Scientist: The target is a lipocalin-like protein from Flavobacteriaceae, with this sequence: MRKTTFIILITMIFNSVNGKNLSGTWLMIKDGATYGKPMFIEFKNDQILHYDISEQSKNGALEKKLVYSEKFSETKNEFVNENRIRLYRMGKTHTVISETEFKIENTEFATDYERIEPTKTDLTKTEIEESKFNVEWNNEKIRFVFNKDFSSPTIQEINKRMKREGRKMILENLNGTYFGAIYDNGIREILIPIREISAEKITLYGFPKKPYEITTN

The starting minibinder is: GFLEELKSYDISNMSLMEIFDLLQDLKRKYPDDAIRDRDDIARYLFENINFIVFIILVLVLDPNS

In silico complex, binder last:
């Protein structure tokens, strides 16, 4: 009785910790969405595998490189929702008090990761690149083709005021997941994963909200 | 601040140029917020305007643009 109860309790505790779905690739949200150089993590066994992503693609193909790993069982974490996990880290914060004195404190930092999956599509890369997409915004229609400048008088005026070349959405991919990328002066500023691409629409991950649709044609 | 004032507008019913002008005005009014809170502002825009409009406008938040 007592040994069976203890085994059941250990099993319930273990299953509770492992009862969350950790499958798939998880994209760093806080840093990645803003700077165009996101980090990815994957969970395999008791490991959290951290990947860097190439700064630029070659013909749209991105590469990931394992940077380090750590034990999941030794990492404080919480699920924000079923598709978003928060990992906690301890670090040291230096606070300047005077010219000759500063304070060192242990500080807890949190990083969020959002699950992404291979882009759902029946189209080949070439078919996606040749597709003409339309976005309507308050009766203004904006047409784009991946890797080509957006077409709109309003966009031309904005580019003039910003003193920049035409804006374009670059199609990139990593292991079956397509991304829309924006570059400025050779530096990727934005990298947004795409949930689904069809002849009818593009669906994004809304982070953490509902999917976002862009109609075609 | 920047984000609090931005949220006071009904941007889903504004034209692309109106949103662009608003963001330029807020960046001028709250330049430190535009840098410090860039991620939160971008996330708010991404959630409240369509993907292409967001992509067009994101550089407005760049401190060097």
């Amino acid at each position: 009785m007592r040994k069976t109860t203890f085994i059941i309790l250990i099993t319930m505790i273990f299953n509770s910790v492992n009862g969350k779905n950790l499958s798939g690739t998880w994209l760093m949200i806080k840093d990645g969405a803003t700077y165009g150089k996101p980090m990815f993590i994957e969970f395999k066994n008791d490991q959290i595998l951290h990947y860097d992503i190439s700064e630029q693609s070659k013909n749209g193909a991105l590469e990931k490189k394992l940077v380090y790993s750590e034990k999941f069982s030794e990492t404080k974490n919480e699920f924000v929702n079923e598709n978003r996990i928060r990992l906690y880290r301890m670090g040291k914060t230096h606070t300047v008090i005077s010219e000759t004195e500063f304070k060192i404190e242990n500080t807890e930092f949190a990083t969020d990761y959002e699950r992404i999956e291979p882009t759902k599509t029946d189209l080949t890369k070439t078919e996606i690149e040749e597709s003409k997409f339309n976005v309507e915004w308050n009766n203004e229609k904006i047409r784009f083709v991946f890797n080509k400048d957006f077409s709109s008088p309003t966009i031309q005026e904005i580019n003039k005021r910003m003193k920049r070349e035409g804006r374009k959405m670059i199609l990139e991919n990593l292991n079956g997941t397509y991304f829309g990328a924006i570059y400025d002066n050779g530096i990727r500023e934005i990298l947004i994963p795409i949930r689904e691409i069809s002849a009818e629409k593009i669906t994004l991950y809304g982070f953490p909200k509902k999917p976002y649709e862009i109609t075609t044609n | 601040g920047f984000l609090e004032e931005l949220k006071s507008y009904d941007i889903s019913n504004m034209s692309l140029m109106e949103i662009f002008d608003l963001l330029q005005d807020l960046k001028r009014k709250y330049p430190d917020d535009a840098i410090r809170d860039r991620d939160d502002i971008a996330r708010y825009l991404f959630e409240n305007i369509n993907f292409i409009v967001f992509i067009i406008l994101v550089l407005v938040l760049d401190p060097n643009s």

All structures and binding effects here are computed and would need confirming by experiment.

What does L16E+F46I do to the binder?

Colleague: Predicted binding is much weaker. Originally, binder L16 lies against target T154 and I158, and binder F46 against target I192. The variant has no reliable docking position. Burying a charge at 16 could be costly, but the two mutations can't be judged separately.

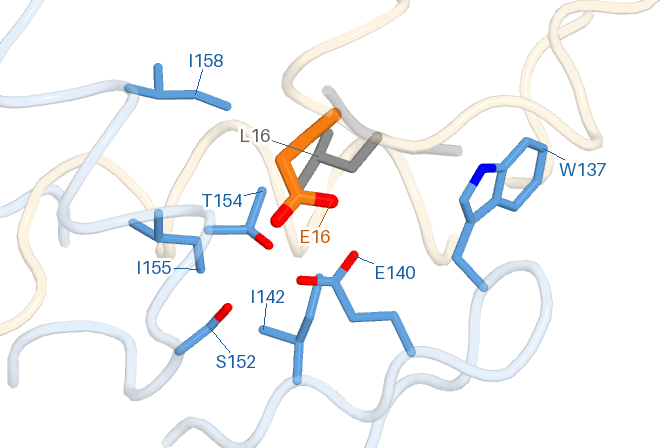
L16E, overlaid on the earlier pose near target T154, I155 and I158, with the old side chain gray, the new one orange and target residues blue. Throughout, dashed lines are the polar contacts of just the one model drawn; only those that persist from model to model count as bonds in the text.

Scientist: And L16R+V53Y?

Colleague: Again, predicted binding is much weaker, and the binder's placement is uncertain. Position 16 takes the opposite charge, while a bulky ring replaces the valine that touched target W137. Both failures fit a need for a nonpolar residue at 16, although crowding at 53 could also explain this one.

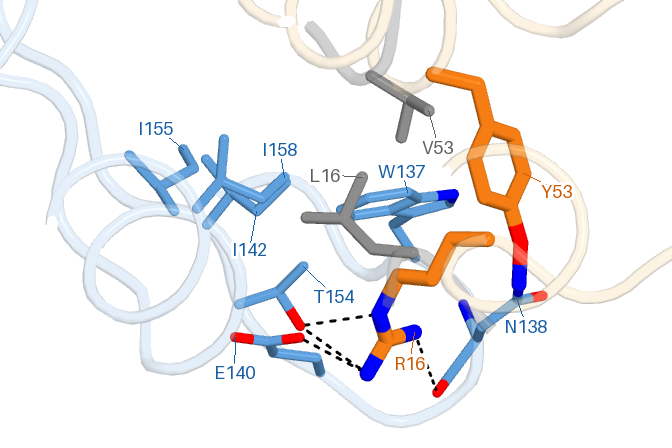
L16R+V53Y, with target W137, T154 and I158.

Scientist: What about N50Y+F51S?

Colleague: That gives weaker predicted binding. Binder N50 hydrogen-bonds to the backbone of target E136 and touches W137, whereas the tyrosine rests on target Y212. Binder F51 sits among target M169, I192, L204 and I214, but serine only grazes V135 and E136. Emptying that hydrophobic pocket is a plausible cost, though the hydrogen bond disappears too.

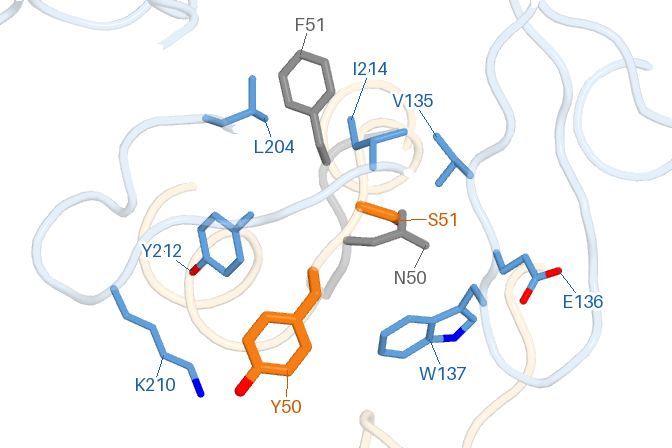
N50Y+F51S, with target E136, W137, L204 and Y212.

Scientist: Suppose we take F51W alone.

Colleague: Predicted binding is essentially unchanged, so the starting design remains the baseline. Tryptophan keeps phenylalanine's partners and adds target Y212, while binder I52 loses target I142. The pocket apparently accepts a larger aromatic without rewarding it.

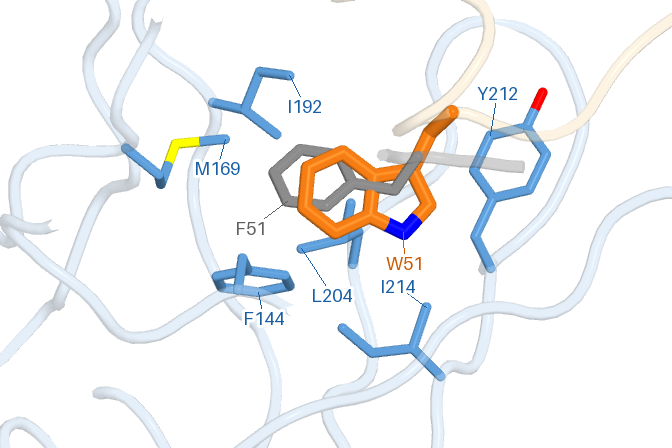
F51W, with target M169, I192, L204, Y212 and I214.

Scientist: How does S12I+N48I fare?

Colleague: It is predicted to bind much more weakly. Binder S12 had a backbone hydrogen bond to target N138, and binder N48 only brushed target W137. No dependable pose emerges, and those contacts don't explain why, since isoleucine can make the same backbone bond.

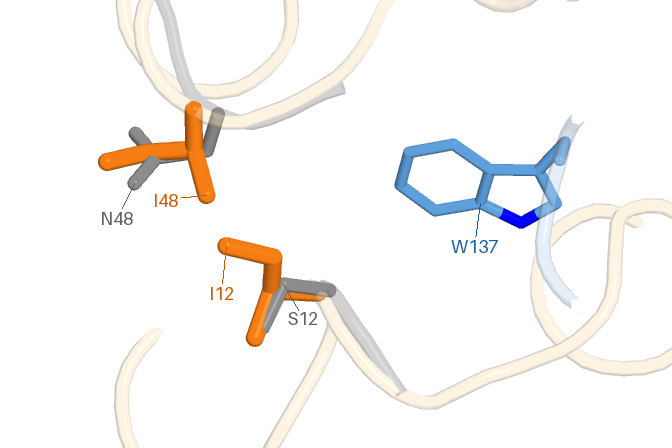
S12I+N48I, overlaid on the earlier pose beside target W137.

Scientist: What happens with F46E+I49L?

Colleague: Predicted binding is stronger, and this becomes the baseline. Binder position 46 leaves target I192 for A33, while leucine at 49 keeps isoleucine's contact with target W137. Elsewhere, binder I55 reaches target I190, binder I56 reaches target F150, and binder D62 forms a salt bridge with target R164. The gain may come from this resettling, but neither mutation can take the credit alone.

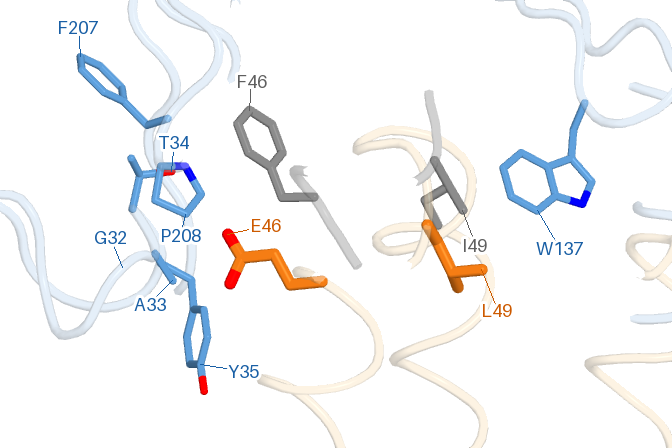
F46E+I49L, with target A33, T34 and W137.

Scientist: And D21A+D62Y on that baseline?

Colleague: The prediction is much weaker binding. Binder D21 and D62 formed salt bridges with target R161 and R164, respectively. Alanine makes no lasting contact, and tyrosine just skims target D184. Losing both charge pairs probably hurts, though their shares are unknown.

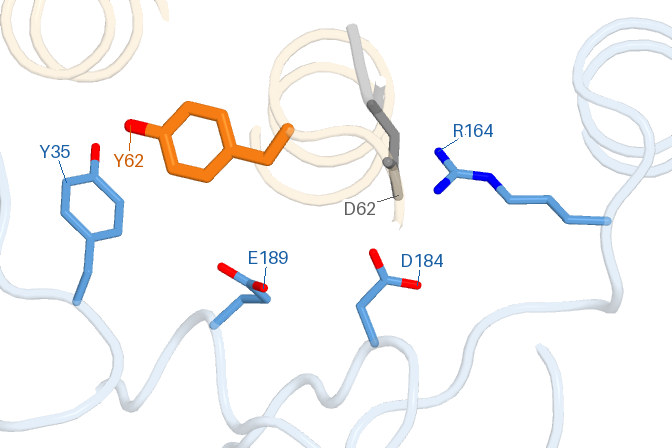
D62Y, with target R164, D184 and E189.

Scientist: What does F51S do by itself?

Colleague: It makes predicted binding much weaker. In this baseline, binder F51 nestles among target M169, I190, I192 and L204. Serine touches only target Y212, and the binder shifts, with its L16 losing target I158 and its I52 losing target F150. This single mutation suggests that a large hydrophobic side chain at 51 anchors the wider interface.

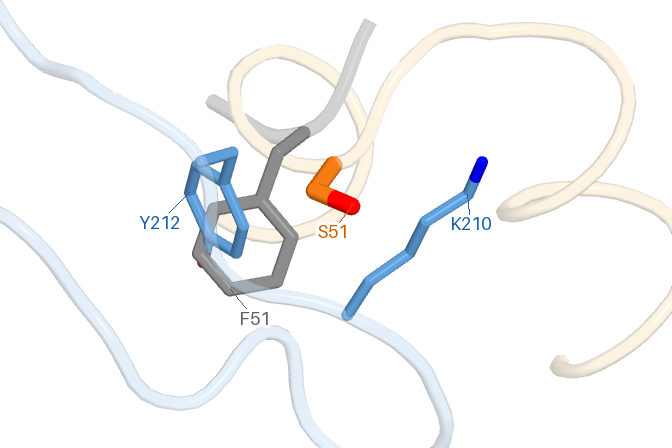
F51S, with the old binder overlaid on the new pose near target K210 and Y212.

Scientist: How about M17Q?

Colleague: Predicted binding holds about level, and the baseline stays. Methionine lies along the target helix at T154, E157 and I158, while glutamine keeps only T154. The other contacts seem dispensable, so this position tolerates a polar side chain of similar length.

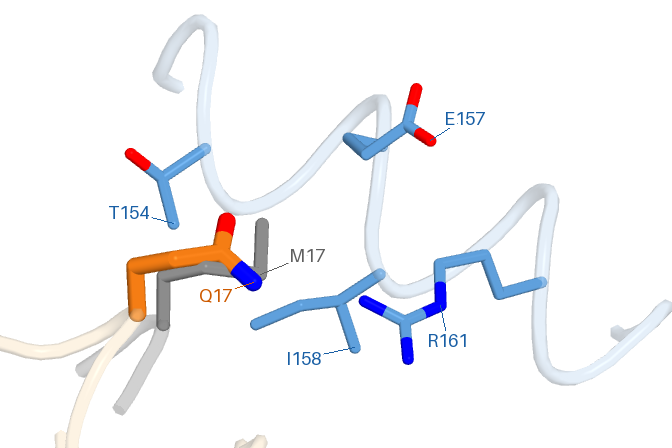
M17Q, with target T154, E157, I158 and R161.

Scientist: And I19Y+E46M?

Colleague: Here predicted binding is weaker. Binder I19 leans on target W137, but tyrosine finds no stable partner. Methionine at 46 keeps target A33 and adds G32 and Y212, including a backbone hydrogen bond to the latter. Meanwhile, binder I56 loses target I142 and F150. Extra contact at 46 apparently can't offset the losses elsewhere.

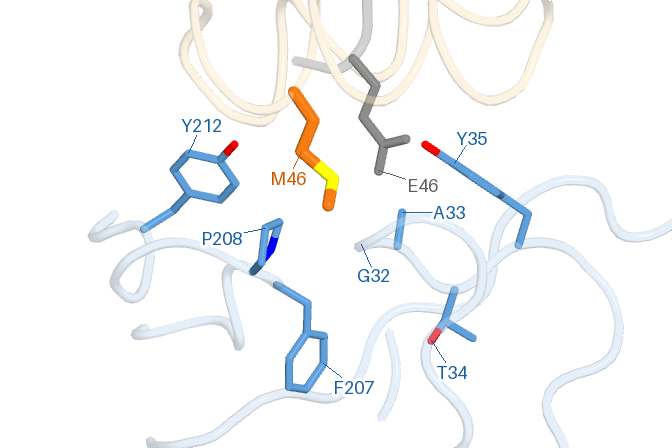
E46M, with target G32, A33 and Y212.

Scientist: What comes of N13K+V58Y?

Colleague: Stronger predicted binding, so both mutations join the baseline. Binder position 13 only brushes target N138, before and after. At 58, valine hardly reached target R167, whereas tyrosine lies against target T34 and E189. Its longer reach and polar tip plausibly suit that polar patch, though the lysine may contribute too.

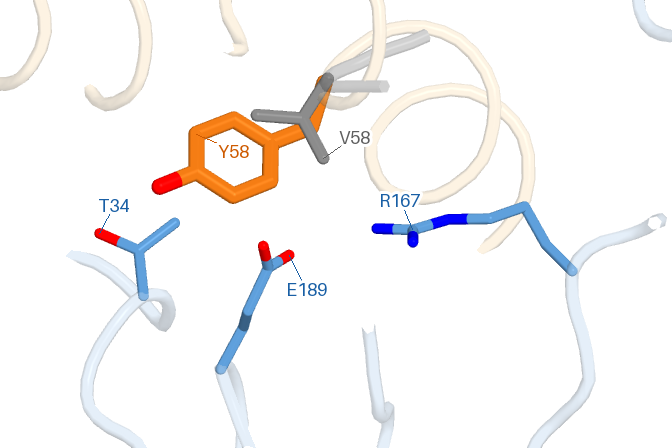
V58Y, with target T34, R167 and E189.

Scientist: What about F20Y?

Colleague: There is little change in predicted binding, so the baseline keeps phenylalanine. Either ring sits against target I158, R161 and M162. The shared aromatic surface probably does the work, with the hydroxyl simply tolerated.

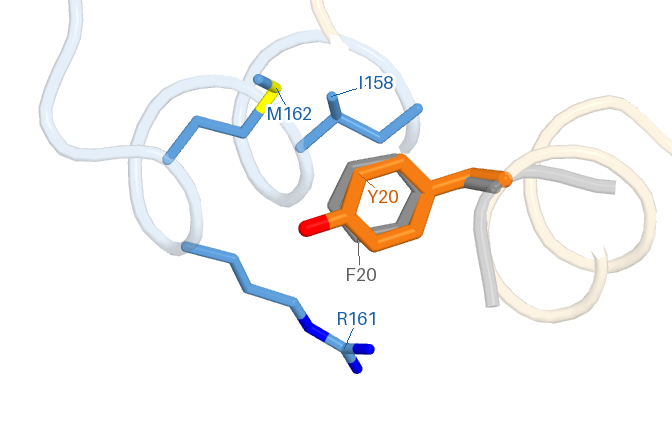
F20Y, with target I158, R161 and M162.

Scientist: And I56F?

Colleague: Predicted binding becomes much weaker. Binder I56 fits against target I142, F150 and I155. Phenylalanine keeps I155 but trades the others for target R167. The ring is likely the wrong size or shape for this hydrophobic recess, and contacts gained elsewhere don't compensate.

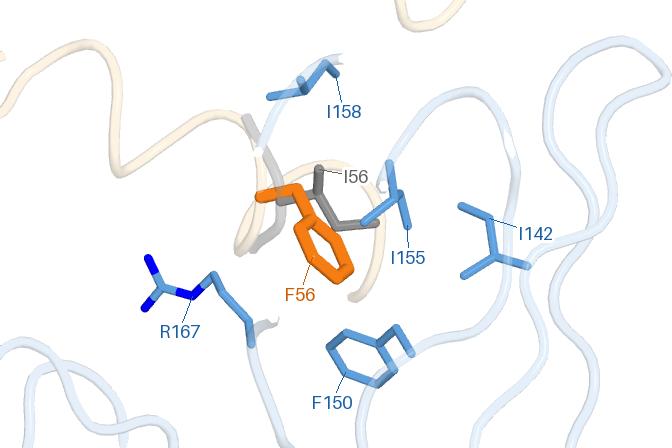
I56F, with target I142, F150, I155 and R167.

Scientist: Where does N50D+D62N leave us?

Colleague: With weaker predicted binding. Aspartate at 50 touches target W137 and Y212 but loses the hydrogen bond to target E136's backbone, perhaps because it lacks asparagine's donor group. Neutral asparagine at 62 gives up the salt bridge and only grazes target R164. Either change could be responsible.

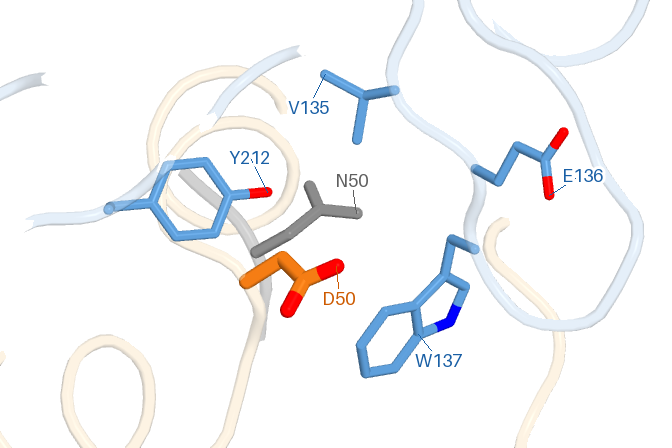
N50D, with target E136, W137 and Y212.

Scientist: What does L59P do?

Colleague: Predicted binding is stronger, and the proline is kept. Leucine touched target M162 and R167, and proline retains only R167. However, binder I55 gains a backbone hydrogen bond to target R167, and binder L16 gains one to target E140, along with contact to target I155. Proline may reshape the end of its helix and reseat the binder. Binder D62 loses its salt bridge, so that pairing appears optional here.

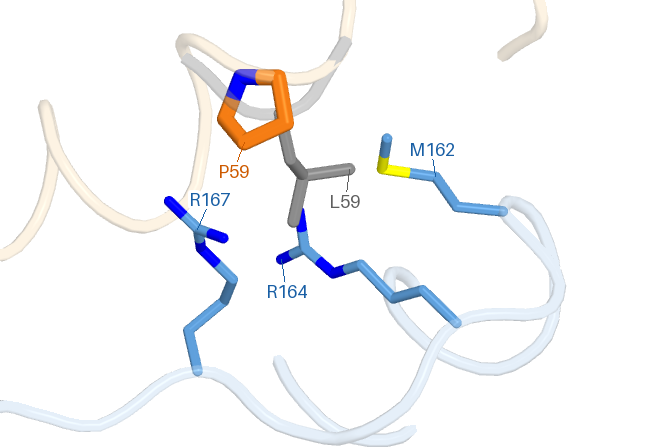
L59P, with target M162, R164 and R167.

Scientist: Which design is best overall?

Colleague: The one carrying N13K+F46E+I49L+V58Y+L59P. Its predicted binding is much stronger than the starting design's, and its interface is modelled with confidence. Its sequence is: GFLEELKSYDISKMSLMEIFDLLQDLKRKYPDDAIRDRDDIARYLEENLNFIVFIILYPVLDPNS

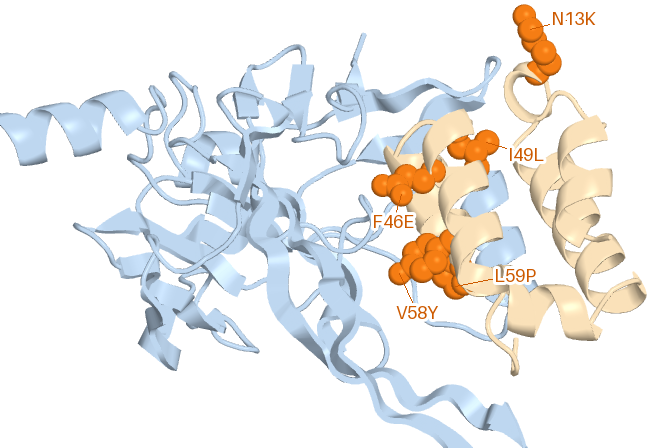
The final complex, with the target pale blue, the binder pale orange and side chains that differ from the start as orange spheres.

Scientist: So what does this target want from a binder?

Colleague: The predictions favor a well-fitted hydrophobic core. The clearest needs are a large aromatic at binder position 51, facing target M169, I192 and L204, and a compact aliphatic residue like isoleucine at 56, facing target F150 and I155. Binder I52 and I55 extend this core. Binder I19, L49 and V53 cover target W137, while binder L16 and an aromatic at 20 meet the target helix around I158.

Around the core, the favored design pairs binder D21 with target R161 and binder E47 with target K209. Binder E46 hydrogen-bonds to target Y212, and binder Y58 to target R167 and E189, with proline following at 59.

The predictions argue against a small polar residue at 51 or a bulky ring at 56. Less certainly, because these came in paired mutations, they disfavor a charge at 16, tyrosine at 19, replacing N50, and removing the acids at 21 and 62 together.